# Side-chain recognition of the acetyl-hydrolase Bah by a minibinder

A site rich in aliphatic side chains poses a problem of shape: it offers plenty of nonpolar surface to bury, but few polar groups to fix a partner's orientation. Such a site occurs on the acetyl-hydrolase Bah from *Acidiphilium*, the target of the 69-residue minibinder examined here. All structures and binding effects described are computed rather than measured.

Target sequence: MPSLASHIVNPLIRAIVKSQLSADVSGRTEAEIARRVRRALGTPVLPPPGGRYVKGECGGIPGLWTEPKAPPAATVLYIHGGGFIACSPATHKPFTLAFAKRGFRVFAPDYRLAPEHRFPAALDDALAAYRGLLDAGGDPASLVIAGDSAGGGLALSTLVAAKRAGLPMPACAVLFSPWTDLACAGDSMRANLRADPMLCATTMPAAAALYLGAADKRDPLASPLHADLAGLPPLCIHASAIEVLRDDSTRLATRAREAGVEVSIRLWDNMPHVWPIFQLLLPEARRTMDEVAEYLTARIAQTRR

Starting binder sequence: MEEEAFMLGGKKVSIFISDDGTKVYVGIEDEKGEIHLYKLTDNYTLVKTNEKFDSFEEAKKAVEEKIKQ

Backbone model:
């Protein structure tokens, strides 16, 4: 049963966020579209108190370290969402702190954003940060990549690019509401058009175009759903049953399993897009991160044996 | 009465919940700094009350009176 809190939070998100993202894009400049996305999505969500955040870099990429209180069980490379256009490590402190409270050290790269820096700039930055973790002596068996929404897609594309470059794979990946198909072809785009309290499927192609520039929307590094997924590490996917991106997750699970990749996927009832960011408001946000931490602990123990 | 305050989509928001959880109001700040009050219906929709306040403190006091009724 979804919490009472979700029945309060979803109408709020619809009134404030979806209303902005649904506005007509015809005749608008790229700058106007980008400002809208940044206003709607780029407001920092207040994290719980007690986080230790350190500005730094990894692999030459600036970003934010979030430190656990005890020696870390593993390091998470966290790729924030925001449609490739908006947000920052600071806006996603609720995620990075949620991992750190559960014993993980986190690096969130402040990767280059569209439209100022189009595909593949964000991917190049994420891959550089991943390589930086390895070069700093990071054991791949104690590395995790994670991301939400556009950052979930970007995390998956980073794994594909790392595989092509011959880099070792991390222990696993954790994807929250990932956007894996920039062609926006999943059935849930239509089926959940009204149900999704946050995203507007009819305007998402315009946001994708700002990121893509001249690139093919089906390029496997832009839309990792279409990539060769063989050899990727286990995937842990959390998605909402009511979001327009639901089938970016379900199609990914199907294709990854067909390629021999182990997949754990859970669809949560009545959750807004990327609900774990609402650590203070939604009990499901905290429960999701408890499940993720349990998964990671078991996975890392298995990998180290 | 419980209150949860946060930012969403560039706007300041407060949720006001009666102690028994049966009445829920929401204050949303506009661009001018005025707080617009909404009520959550039994069907989980937000309905404008058309009341505006100069601060979340004033909105909170007005909601406290409404919850008593």
């Amino acid at each position: 049963m979804p919490s009472l809190a979700s029945h309060i939070v979803n109408p709020l998100i619809r009134a404030i966020v979806k209303s902005q993202l649904s506005a007509d894009v015809s005749g608008r400049t790229e700058a106007e579209i980008a400002r809208r996305v940044r206003r709607a999505l780029g407001t920092p969500v207040l994290p719980p108190p007690g986080g230790r955040y350190v500005k730094g870099e990894c692999g030459g990429i600036p970003g934010l370290w979030t430190e656990p209180k005890a020696p870390p069980a593993a390091t998470v490379l966290y790729i924030h969402g925001g449609g490739f256009i908006a947000c920052s490590p600071a806006t996603h402190k609720p995620f990075t702190l949620a991992f750190a409270k559960r014993g993980f050290r986190v690096f969130a790269p402040d990767y280059r954003l569209a439209p100022e820096h189009r595909f593949p700039a964000a991917l190049d930055d994420a891959l550089a940060a991943y390589r930086g973790l390895l070069d700093a002596g990071g054991d791949p068996a104690s590395l995790v990549i994670a991301g939400d929404s556009a950052g979930g897609g970007l995390a998956l594309s980073t794994l594909v690019a790392a595989k092509r470059a011959g880099l070792p794979m991390p222990a696993c990946a954790v994807l929250f509401s990932p956007w894996t198909d920039l062609a926006c072809a999943g059935d849930s785009m239509r089926a959940n058009l009204r149900a999704d309290p946050m995203l507007c499927a009819t305007t998402m192609p315009a946001a994708a175009a700002l990121y893509l520039g001249a690139a093919d929307k089906r390029d496997p590094l832009a839309s990792p759903l279409h990539a060769d997924l063989a050899g990727l590490p286990p995937l842990c996917i959390h998605a909402s049953a009511i979001e327009v991106l639901r089938d970016d997750s379900t199609r990914l699970a199907t294709r990854a399993r067909e390629a021999g990749v182990e997949v754990s996927i859970r669809l949560w009832d009545n959750m807004p897009h990327v609900w774990p960011i609402f650590q203070l408001l939604l009990p499901e946000a905290r429960r999701t991160m408890d499940e993720v931490a349990e998964y990671l602990t078991a996975r890392i123990a298995q990998t180290r044996r | 009465m419980e209150e949860e305050a946060f930012m969403l989509g560039g706007k300041k928001v407060s949720i006001f919940i009666s102690d028994d959880g049966t009445k829920v109001y929401v204050g949303i700040e506009d661009e001018k700094g005025e707080i617009h009050l909404y009520k959550l219906t039994d069907n989980y929709t937000l309905v404008k009350t058309n009341e505006k306040f100069d601060s979340f403190e004033e909105a909170k006091k007005a909601v406290e009176e409404k919850i008593k009724q």

The binder lays its strands against a helical stretch of the target that includes Ile8, Pro11, Leu12 and Ile16, with the polar Gln20, Arg39 and Thr43 nearby. Each mutant is made from, and compared with, the best design so far.

## Phenylalanine 6 to lysine and glycine 9 to tryptophan

This mutant shows greatly reduced predicted binding. Beforehand, binder Phe6 rests on target Leu281, and the backbone of Gly9, in a binder loop, hydrogen-bonds to target Gln20. The mutant cannot be placed reliably on the target. Charge at a nonpolar contact or bulk in the loop could be responsible.

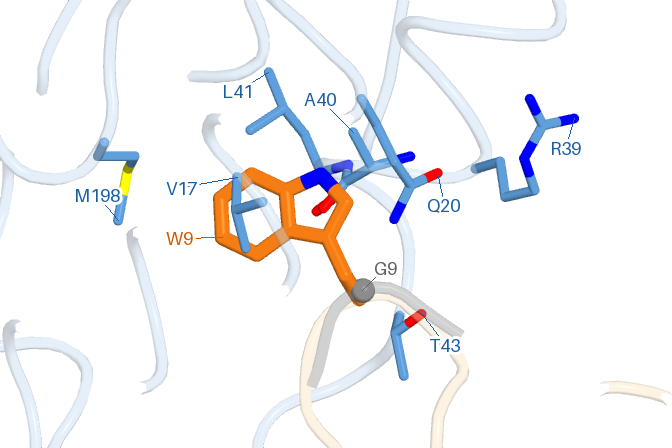
Glycine 9 to tryptophan, overlaid on the earlier pose near target Gln20, Arg39 and Thr43, with the old residue gray, the new one orange and the target's residues blue. Here and below, any dashes link polar atoms that lie close in one sampled model; the text follows the consensus of the predictions, so the two can differ.

## Glycine 9 to glutamate

In the presence of this swap, modelled binding appears sharply diminished. No dependable pose emerges to preserve the hydrogen bond to target Gln20. Since both mutants at this position fare badly, the loop may need glycine's small size or backbone freedom.

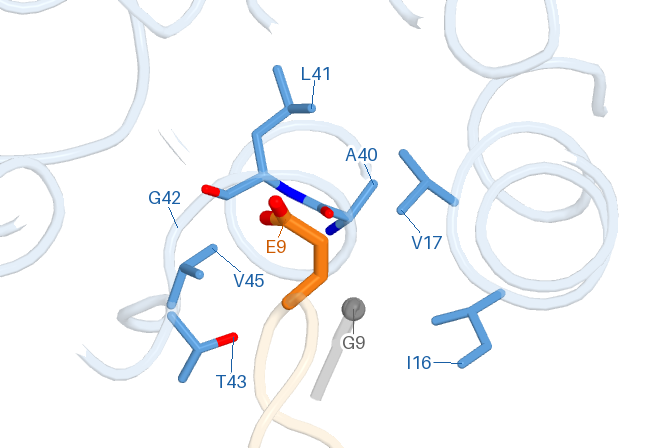
Glycine 9 to glutamate, with target Ile16, Val17, Ala40 and Thr43.

## Glutamate 4 to aspartate and leucine 8 to tyrosine

If we introduce these swaps, we see far looser predicted binding. On the binder's first strand, Glu4 only grazes target Leu281, whereas Leu8 nestles among target Leu12, Ile13, Ile16, Val17 and Phe278. The mutant's position is uncertain. A rigid, hydroxyl-bearing ring plausibly suits that nonpolar hollow poorly, although the swaps are not tested separately.

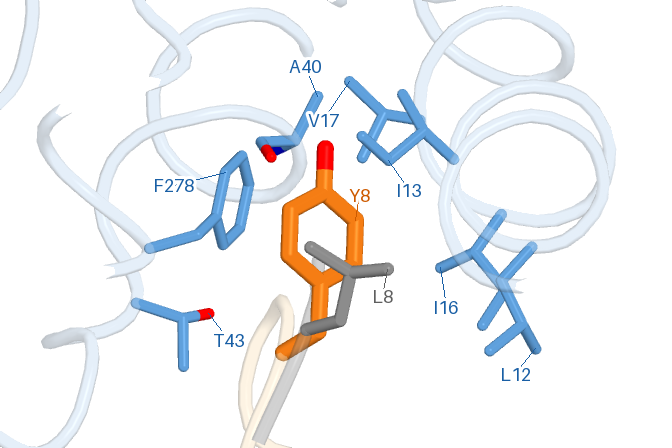
Leucine 8 to tyrosine, overlaid on the earlier pose among target Leu12, Ile13, Ile16, Val17 and Phe278.

## Leucine 46 to lysine

The modelled interaction between the target and this mutant suffers badly. Leu46, on the binder's fifth strand, covers target Pro11 and Leu12; lysine leaves both and merely brushes Ala15. Binder Val13 also loses target Leu12, and a new contact between binder Tyr44 and target Leu4 does not compensate. A charged side chain seems ill suited to this nonpolar patch.

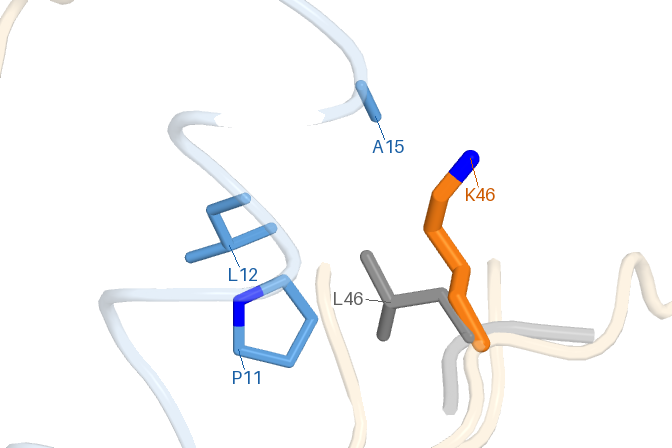
Leucine 46 to lysine, with target Pro11, Leu12 and Ala15.

## Leucine 46 to phenylalanine

For this swap, the predicted outcome is a loss of affinity. Phenylalanine retains the contacts with target Pro11 and Leu12, but binder Leu40 parts from target Ile8. Nonpolar character alone is apparently insufficient, and the larger ring may disturb neighboring packing.

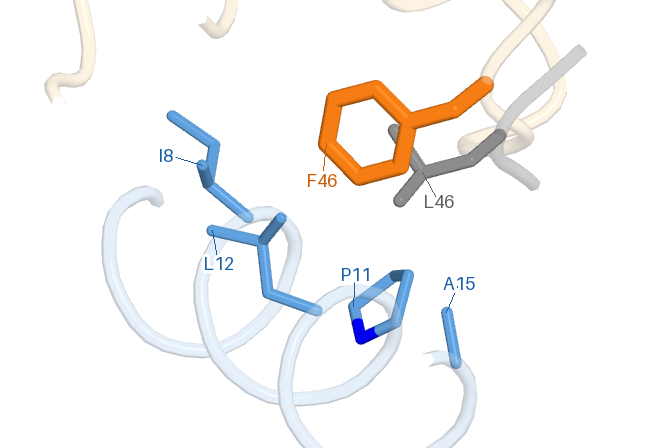
Leucine 46 to phenylalanine, with target Ile8, Pro11, Leu12 and Ala15.

## Glycine 10 to alanine and valine 13 to glutamine

Computed engagement of the target by this mutant wanes steeply. Originally, the binder's loop residue Gly10 makes a backbone hydrogen bond to target Thr43, and Val13, on the second strand, meets target Leu12. The mutant has no well-defined binding position. Alanine may strain the loop, or glutamine may bring an unsatisfied amide against a hydrocarbon surface.

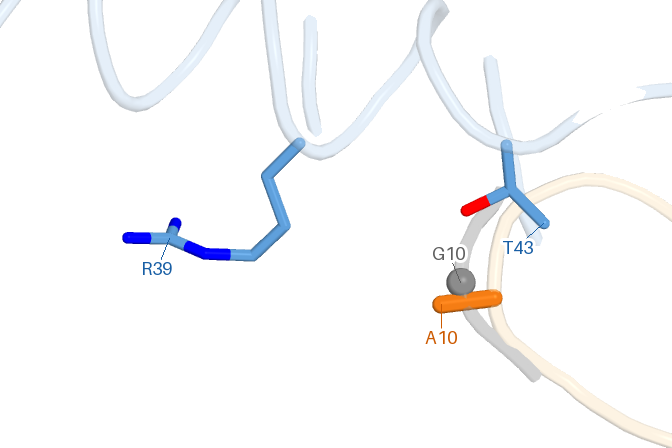
Glycine 10 to alanine, with target Arg39 and Thr43.

## Leucine 8 to methionine and leucine 46 to tryptophan

This mutant shows much weaker predicted binding. The binder gives up both the leucine in the hollow by target Phe278 and the leucine over target Pro11, and no trustworthy pose results. Both replacements are hydrophobic, which suggests a problem of shape, from either methionine's flexibility or tryptophan's bulk.

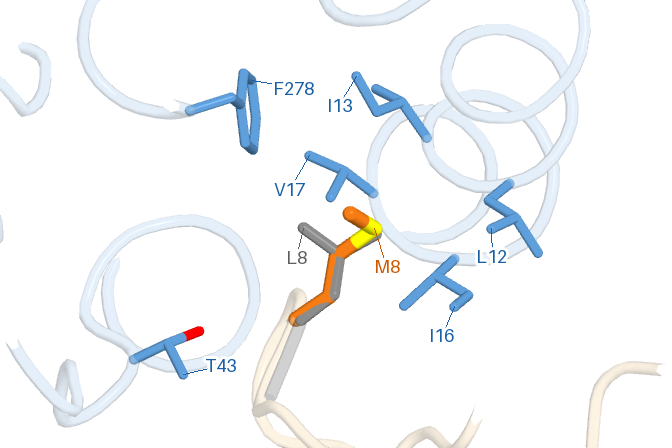
Leucine 8 to methionine, with target Leu12, Ile13, Ile16, Val17 and Phe278.

## Leucine 40 to isoleucine and leucine 46 to tryptophan

With these swaps present, modelled binding appears severely diminished. Leu40, on the binder's fourth strand, had lain against target Ile8, and Leu46 against Pro11 and Leu12; the new arrangement is unresolved. Tryptophan is common to this mutant and the previous one, making its bulk a reasonable suspect, but it is never tested alone.

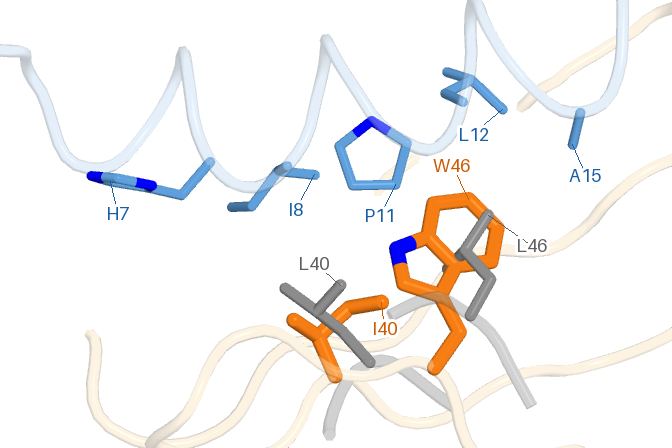
Leucine 40 to isoleucine and leucine 46 to tryptophan, with target His7, Ile8, Pro11 and Leu12.

## Glutamate 57 to alanine

If we introduce this swap, we see essentially steady predicted binding. Position 57 lies on the binder's helix, where neither side chain makes lasting contact with the target. The starting sequence remains the best design so far.

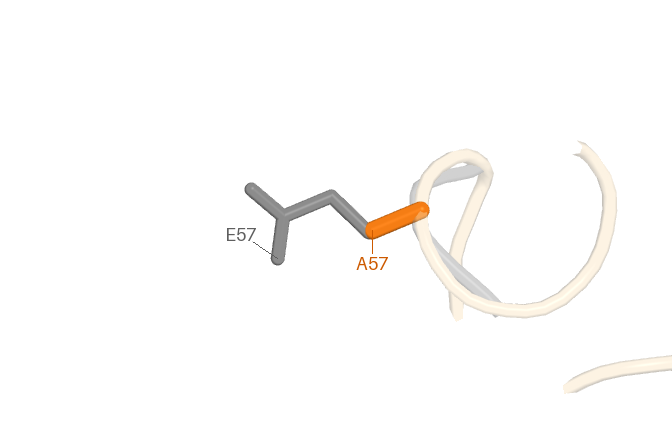
Glutamate 57 to alanine, with no target residue near enough to draw.

## Glutamate 4 to lysine and glutamate 31 to aspartate

The modelled interaction benefits from this pair. Binder Lys4 settles against target Leu281, which glutamate only skimmed, presumably using its longer hydrocarbon stem. In a binder loop, Asp31 forms a salt bridge with target Arg39, where Glu31 had no stable contact. Binder Lys11 also comes close to Arg39, a potentially repulsive pairing. Neither swap can be credited alone, and both are carried forward.

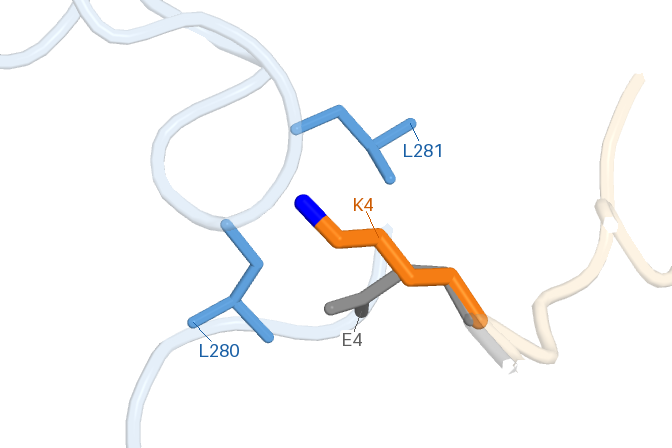
Glutamate 4 to lysine, with target Leu280 and Leu281.

## Tyrosine 44 to arginine and leucine 46 to histidine

For this pair, the prediction is a loss of affinity. Binder Arg44 keeps the contact that tyrosine made with target His7, while His46 holds target Pro11 but loses Leu12. Poorer nonpolar coverage would fit the lysine result at position 46, though arginine may contribute. Neither swap is kept.

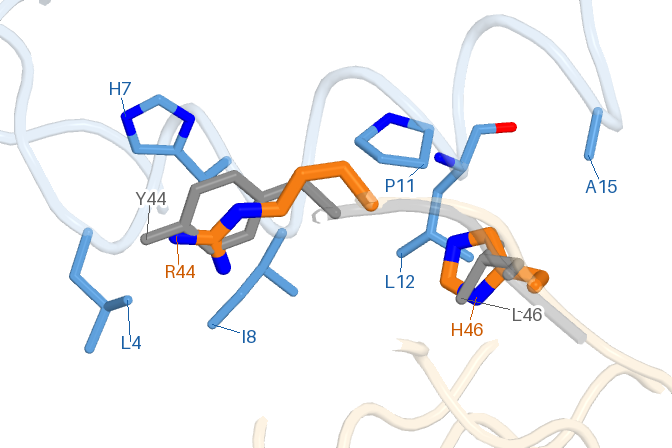
Tyrosine 44 to arginine and leucine 46 to histidine, with target His7, Pro11 and Leu12.

## Glycine 21 to lysine

Predicted engagement of the target by this mutant intensifies. Gly21, in a binder loop, scarcely reaches target Leu4, whereas lysine lies against it. Its methylene groups probably supply nonpolar contact while the charged tip stays in water. The swap joins the best design so far.

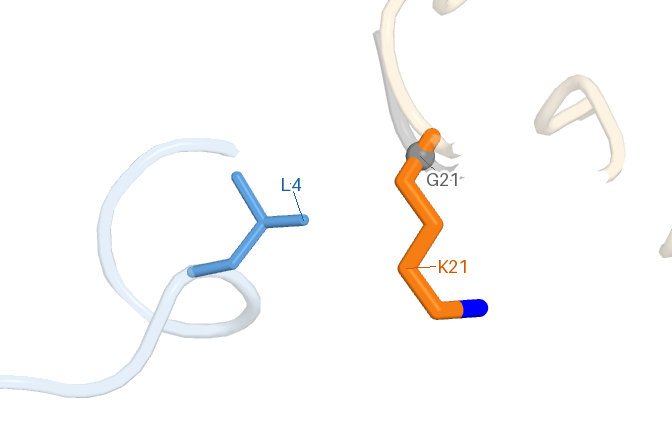
Glycine 21 to lysine, with target Leu4.

## Lysine 11 to phenylalanine and valine 26 to alanine

This mutant shows improved predicted binding. On the binder's second strand, Lys11 had leaned on target Ile16; Phe11 instead rests against target Arg39. This removes a positive charge near the arginine and may allow a cation–π interaction. On the third strand, Ala26 retains little of valine's contact with target Leu12. The contacts point toward phenylalanine as the helpful change, but nothing isolates it. Both swaps are kept.

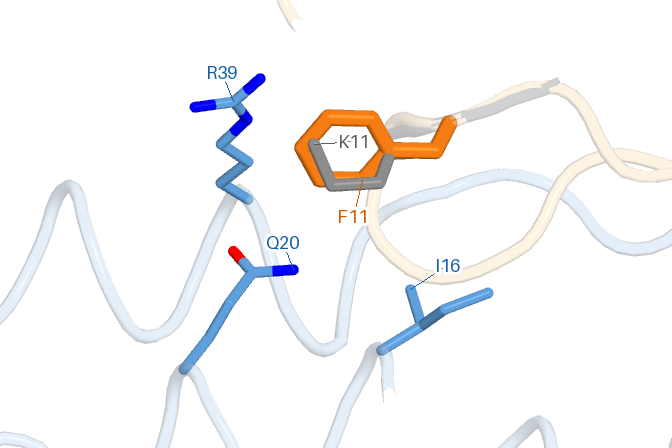
Lysine 11 to phenylalanine, with target Ile16, Gln20 and Arg39.

## Serine 14 to threonine

In the presence of this swap, computed binding appears largely unaffected. Although position 14 lies between the binder's interface residues Val13 and Ile15, neither side chain consistently touches the target, as expected from the alternating directions of side chains along a strand. Serine stays.

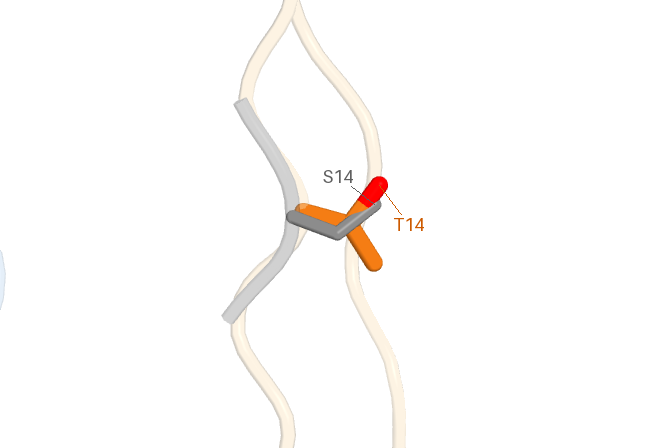
Serine 14 to threonine, with no target residue near enough to draw.

## The resulting design

The best design overall carries Lys4, Phe11, Lys21, Ala26 and Asp31. It is predicted to bind far better than the starting sequence, with a confidently modelled interface, although the Lys4 contact with target Leu281 is no longer evident.

Final binder sequence: MEEKAFMLGGFKVSIFISDDKTKVYAGIEDDKGEIHLYKLTDNYTLVKTNEKFDSFEEAKKAVEEKIKQ

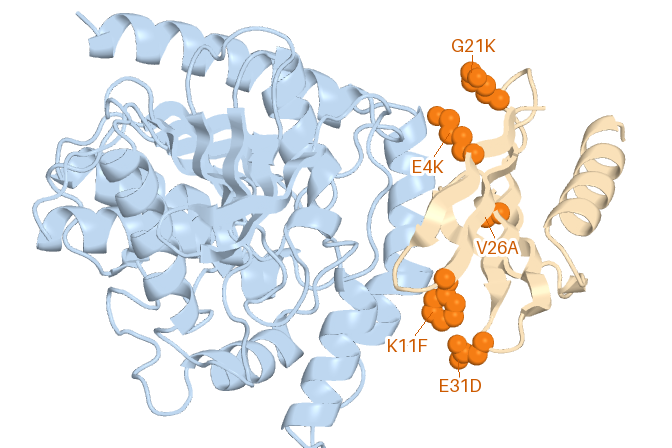
The whole final complex, with the target pale blue, the binder pale orange and the side chains that differ from the start as orange spheres.

## What this target asks of a binder

The predictions favor a closely fitted aliphatic core. Binder Leu8 fills the hollow between the target's helix and Phe278, and Leu46 covers target Pro11 and Leu12. Binder Val13, Ile15, Val24, Ile28 and Leu40 extend this surface over target Ile8, Leu12 and Ile16, flanked by the binder's aromatic Phe6 and Tyr44. Glycines at binder positions 9 and 10 present backbone hydrogen bonds to target Gln20 and Thr43.

The predicted gains arise at the periphery: a long side chain at binder position 21 reaching target Leu4 and, less certainly, an acid at 31 and an aromatic ring at 11 beside target Arg39. The predictions disfavor charge or aromatic bulk at position 46 and replacement of Gly9. Swaps at Leu8 and Gly10 also warrant caution, although these are only tested in combination with others.